Recognition of a Shewanella DUF3081 protein by a nanobody

This site on a DUF3081 family protein from Shewanella poses a mixed chemical problem. A binder must cover nonpolar side chains on a helix and nearby strands, while accommodating acidic groups and a loop whose backbone would otherwise hydrogen-bond to water.

Target sequence: MNHAINMTQALRVYALVIDKGTKAQDSQQANTQQLNTESDDNSYCYEEMLAWSDYDGYTAYLKYNQVTLTLLFHGKYLLDYPSDAKLAAFIQKLNKLANEVK

Starting nanobody: QVQLQESGGGLVQAGGSLRLSCATSTHNLSDYNMAWFRQAPGKEREFVAVLDGDDGRTDYANSVKNRFTISRDNAKNTVYLQMNSLKPEDTAVYYCAAVSADYPIGFEPLYSNWGQGTQVTVSS

All structures and changes in binding here are computed, and none is measured at the bench. Numbering runs sequentially along each chain rather than by an antibody scheme, and residues belong to the nanobody unless assigned to the target.

At the start, CDR3 supplies most contacts, with Tyr103, Pro109 and Leu110 against the target helix and residues 104 to 107 along the target loop and strands. Arg57 and Asp59 of CDR2 hydrogen-bond to that loop. Each round alters the parent, the best design so far.

1. Ile105His is predicted to destabilize the complex. Ile105 rests against target Gly57 and Tyr58, whereas the histidine variant has no reliable placement. A more polar ring may serve less well in this parent, though no new contacts are available to confirm it.

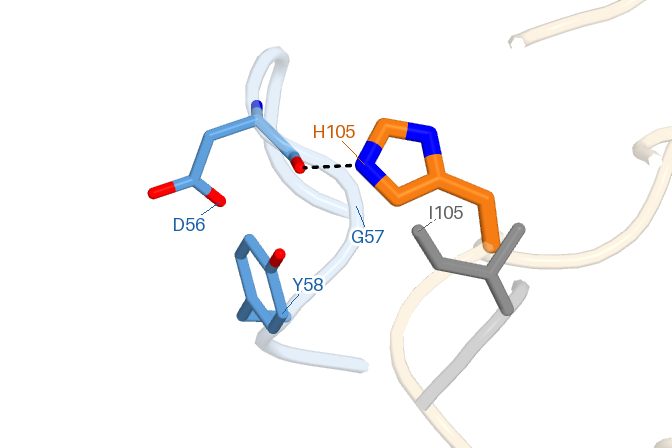
Ile105His beside target Asp56, Gly57 and Tyr58, with the old side chain gray, the new one orange and target residues blue. Only one of the repeated predictions is pictured each time, with dashes for its possible hydrogen bonds; the text counts only contacts that most of the models share.

2. Pro104Leu makes the nanobody far less likely to bind, by the model. Proline fits against target Tyr14, Ser53 and Gly57, and with leucine the binding geometry becomes uncertain. The compact ring probably both fits this spot and restrains the CDR3 backbone.

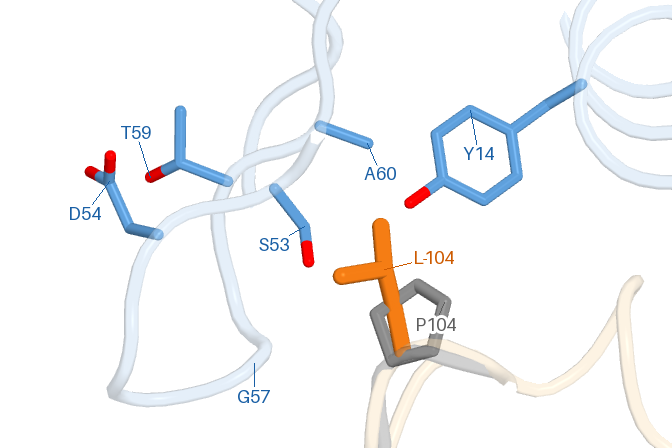
Pro104Leu, laid onto the parent's pose, near target Tyr14, Ser53 and Gly57.

3. With Val50Tyr, Asp55Phe, Asp102Thr and Ile105Gln, predicted binding is much weaker. The first three original residues only graze target Tyr55, Tyr58 or Ile18, while Ile105 lies on the target loop. No dependable complex emerges, perhaps because two new aromatic rings crowd the rim.

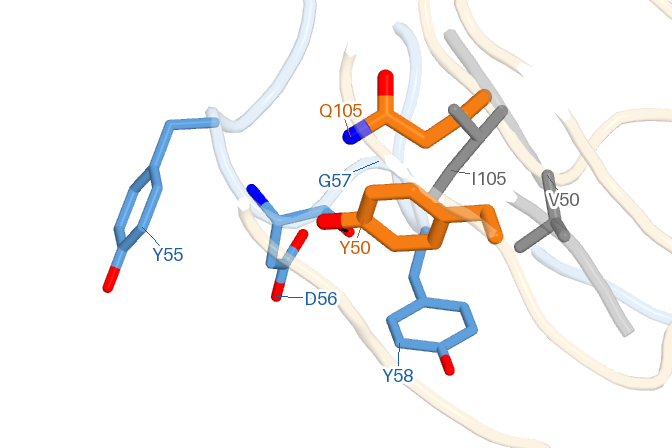
Ile105Gln and Val50Tyr beside target Tyr55 through Tyr58.

4. Tyr103Trp, Ile105Tyr and Leu110Asp are predicted to destabilize the complex greatly. Tyr103 covers target Ala15 and Ile18 and hydrogen-bonds to target Asp19, while Leu110 meets target Leu11. The variant's position is unresolved, but larger rings, a lost hydroxyl and a charge beside leucine are all plausible costs.

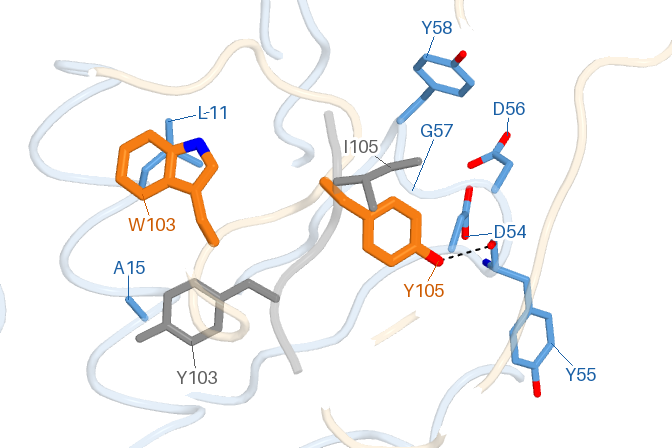
Tyr103Trp and Ile105Tyr with target Leu11, Ala15, Gly57 and Tyr58.

5. Pro109Glu leaves predicted binding about the same, and the parent stays. Glutamate touches target Leu11 as proline does, presumably through its methylene groups, so the ring seems dispensable. Elsewhere, Tyr103 loses its packing against target Asp19.

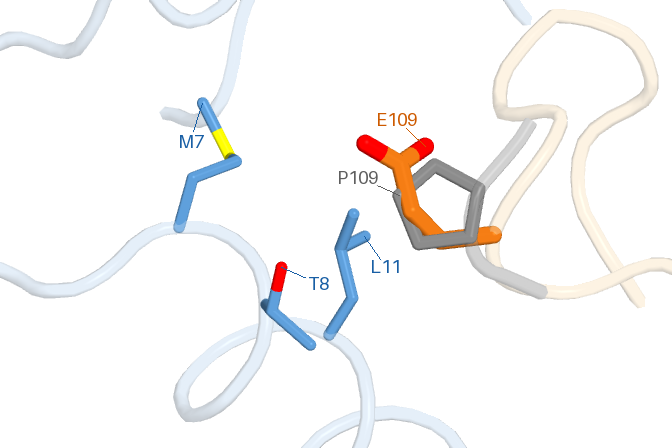
Pro109Glu near target Met7, Thr8 and Leu11.

6. The variant carrying Asp59Glu, Asp102Glu, Ile105Leu and Leu110Phe is predicted to bind far more weakly. In the parent, Asp59 hydrogen-bonds to target Tyr58 and Leu110 adjoins target Leu11, but the variant cannot be placed with confidence. Each swap preserves charge or nonpolar character, which suggests that length and shape matter too.

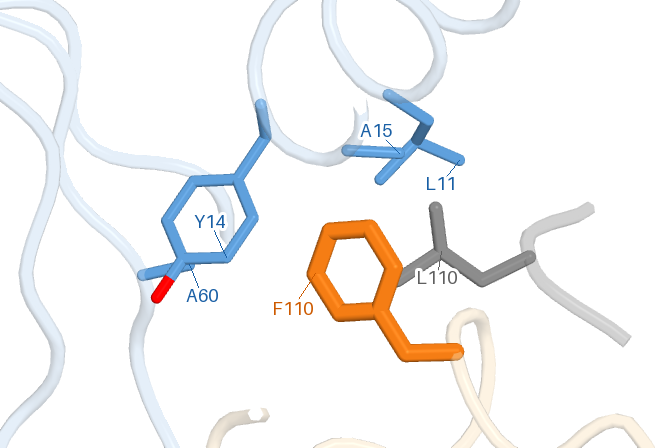
Leu110Phe among target Leu11, Tyr14, Ala15 and Ala60.

7. Tyr103Arg, Gly106Phe and Leu110Ile make binding much less likely, by the model. Tyr103 and Leu110 lie on the target helix, and Gly106 forms a main-chain hydrogen bond with target Gly57. A phenyl ring might obstruct that close approach, although no trustworthy structure identifies the cause.

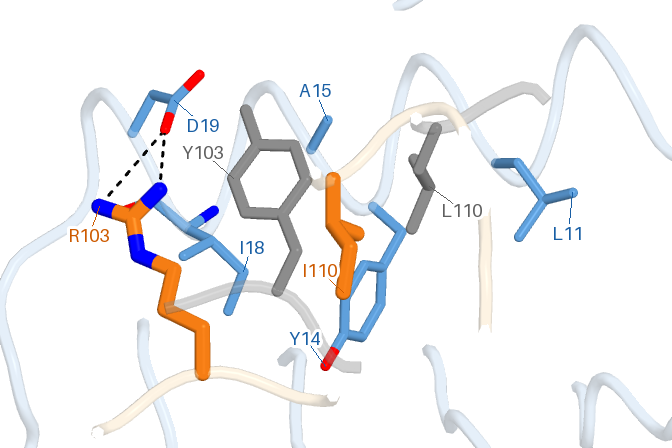
Tyr103Arg and Leu110Ile along target Leu11, Ala15, Ile18 and Asp19.

8. Together, Asp102Asn, Ile105His and Pro109Glu are predicted to stabilize the complex, and all enter the parent. Asn102 brushes target Tyr14 and Tyr44 in addition to Ile18. His105 keeps isoleucine's contacts and adds a backbone hydrogen bond to target Gly57. Glu109 stays on target Leu11, and Phe107 gains contact with target Met7. Since His105 alone is unfavorable and Glu109 alone neutral, the benefit may come from removing the charge at 102 or from the combination.

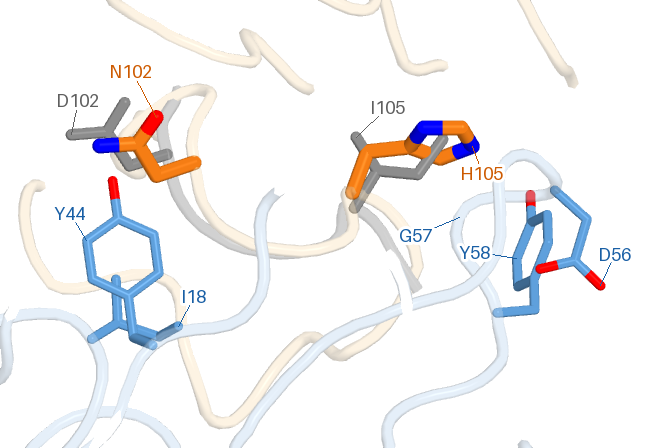
Ile105His and Asp102Asn with target Ile18, Tyr44, Gly57 and Tyr58.

9. Asn33His is predicted to bind more tightly and becomes the parent. Neither residue at this CDR1 position maintains contact with the target, so the contacts leave the gain unexplained.

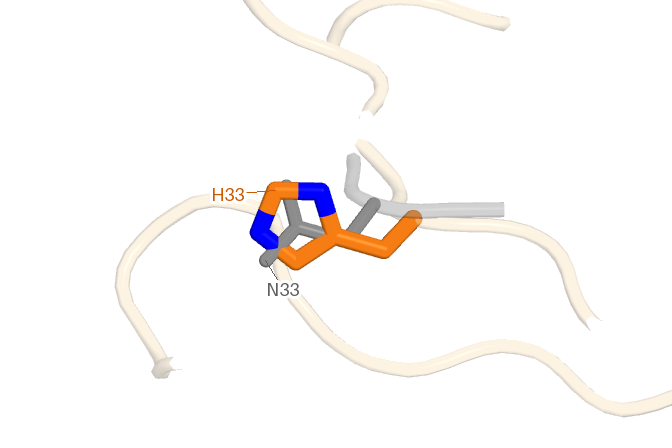
Asn33His, with no target residue near enough to draw.

10. Pro104Leu, His105Val, Glu109Met and Leu110Ile sharply weaken predicted binding. The first two positions face the target loop and the others target Leu11, and their new contacts cannot be assigned. Losing Pro104 may be enough, given round 2.

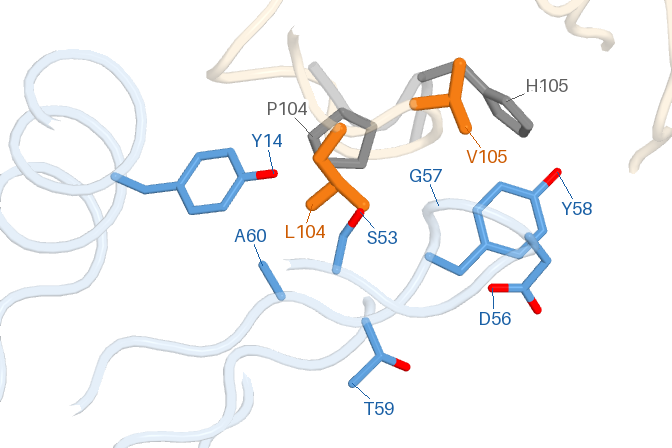
Pro104Leu and His105Val near target Tyr14, Ser53, Gly57 and Tyr58.

11. After Asp55Thr, Gly106Leu and Phe107Met, the model finds binding far less likely. In the parent, Asp55 hydrogen-bonds to target Tyr55, and Phe107 nestles among target Leu11, Tyr58, Thr59, Ala60, Leu71 and Leu72. Flexible methionine may fill this largely nonpolar pocket poorly, but the variant has no credible pose in which to check.

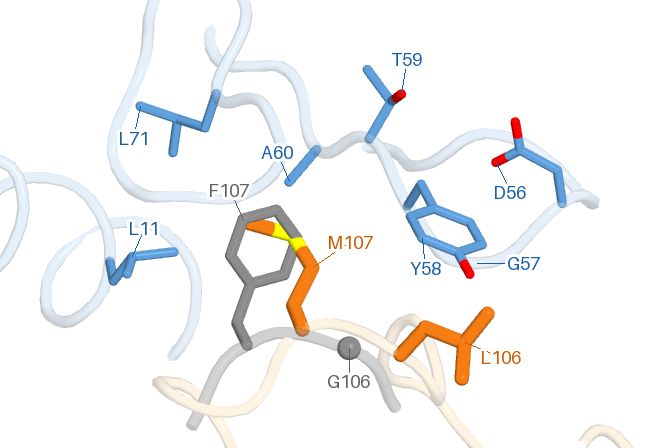
Phe107Met and Gly106Leu with target Leu11, Gly57, Tyr58 and Leu71.

12. Asp55Val, His105Ser and Gly106Thr are predicted to destabilize the complex severely. All three original residues engage the target loop, at Tyr55, Gly57 or Tyr58. The new arrangement is uncertain, but valine has no hydrogen-bonding side chain, and branched threonine may distort the backbone at 106.

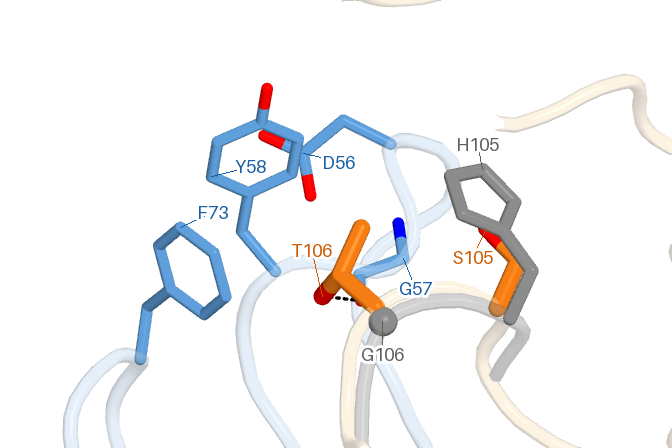
Gly106Thr and His105Ser near target Asp56, Gly57, Tyr58 and Phe73.

13. Val50Ile, Arg57Thr, Asp59Gly and Leu110Lys give a nanobody predicted to bind much more weakly. The swaps remove side chains that hydrogen-bond to the target's Tyr55 backbone and Tyr58, and put a charge where leucine meets target Leu11. Either could matter, and the model settles on no clear complex.

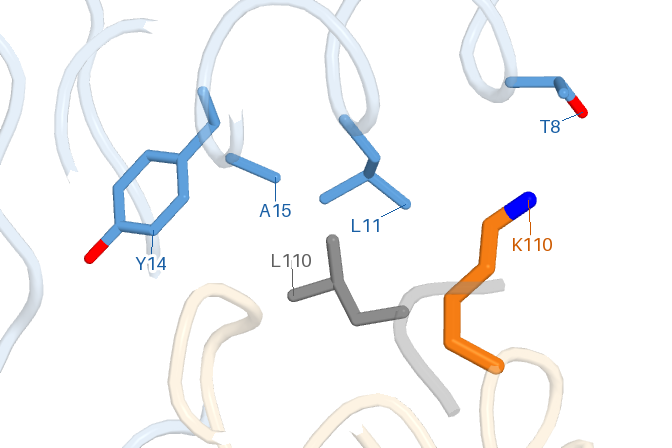
Leu110Lys beside target Thr8, Leu11, Tyr14 and Ala15.

14. With His33Asn, Asp54Ser, Asn102Asp and His105Ile, binding is far less likely, by the model. Ile105 still lies on target Gly57 and Tyr58, Asp102 loses a light touch on target Ile18, and Arg57 shifts its packing from target Tyr55 to Asp56. These small changes hardly explain the loss, though three swaps undo changes from rounds 8 and 9.

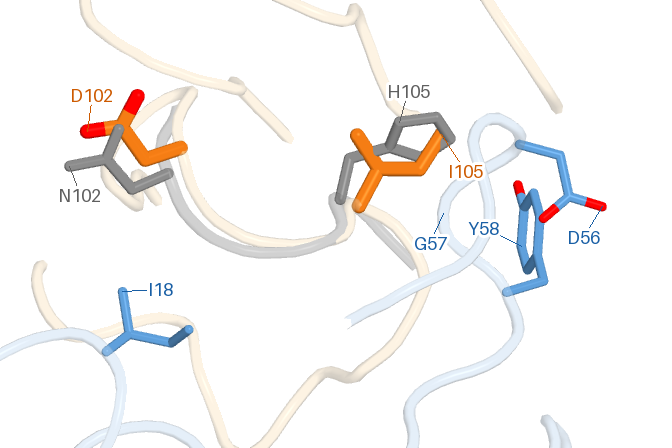
His105Ile and Asn102Asp with target Ile18, Asp56, Gly57 and Tyr58.

15. Arg57Asn, Asp59Asn, Gly106Ala and Phe107Leu are predicted to destabilize the complex strongly. Both asparagines disengage from the target loop, and Asp55 loses its bond to target Tyr55. Ala106 keeps the backbone bond to target Gly57, and His105 gains one to target Asp56. Leu107 reaches only target Leu72 and Phe73. Backbone pairing apparently cannot offset an underfilled pocket together with lost CDR2 bonds.

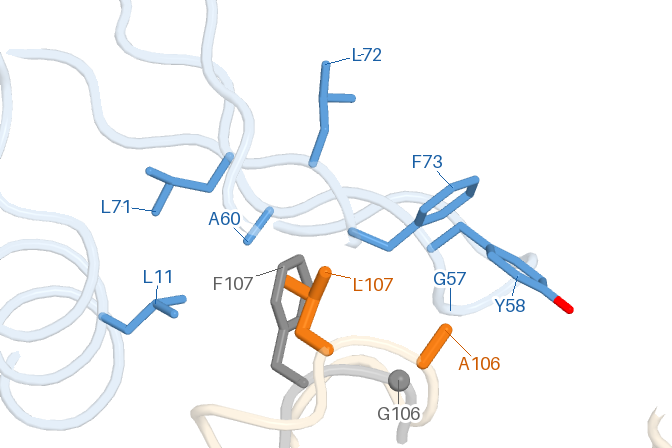
Phe107Leu and Gly106Ala among target Leu11, Gly57, Tyr58, Leu72 and Phe73.

16. The combination of Asp52Asn, Ser100Arg, Tyr103Leu and Ser112Val is predicted to bind more tightly and is kept. Where serine makes no lasting contact, Arg100 forms a salt bridge with target Asp19. Leu103 gives up tyrosine's bond to that aspartate and covers target Tyr14, Ala15 and Ile18. Positions 52 and 112 remain out of steady contact, while His105 bonds to the backbone of target Asp56 and Glu109 reaches target Thr8. Dividing polar and nonpolar duties between two residues may help, although no swap is isolated.

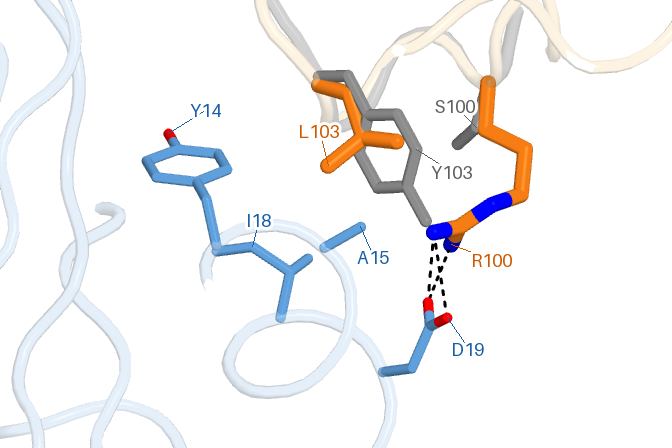
Tyr103Leu and Ser100Arg facing target Tyr14, Ala15, Ile18 and Asp19.

The best design is that of round 16, which also carries the swaps of rounds 8 and 9. Its interface is confidently modelled, and it is predicted to bind far more tightly than the start.

Final nanobody: QVQLQESGGGLVQAGGSLRLSCATSTHNLSDYHMAWFRQAPGKEREFVAVLNGDDGRTDYANSVKNRFTISRDNAKNTVYLQMNSLKPEDTAVYYCAAVRANLPHGFEELYVNWGQGTQVTVSS

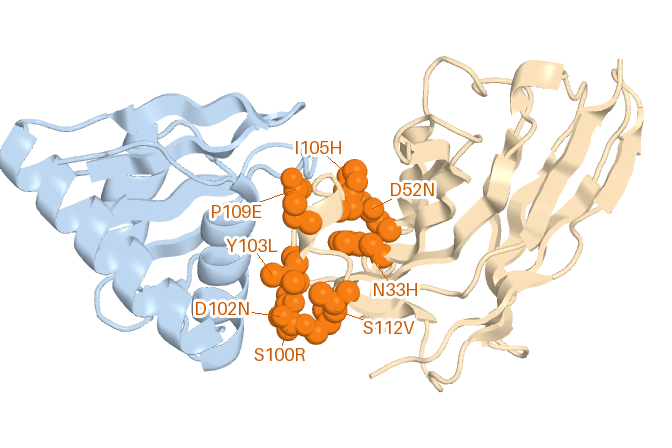
The final complex, with the target pale blue, the nanobody pale orange and side chains that differ from the start as orange spheres.

The predictions favor a CDR3 with rigid proline at 104, glycine at 106 paired with target Gly57, and phenylalanine at 107 filling the nonpolar pocket. Along the target helix, they favor leucines at 103 and 110 and a positive Arg100 opposite target Asp19, while position 109 accepts proline or glutamate. At the target loop, they favor hydrogen bonds from Arg57 and Asp59. His105 is preferred in company with Asn102 and Glu109, and His33 helps without steady contact. The clearest swap to avoid is Pro104Leu. Bulk at 106, nonaromatic residues at 107, charge at 110 and loss of the CDR2 hydrogen bonds also look unfavorable, though each appears only alongside other swaps.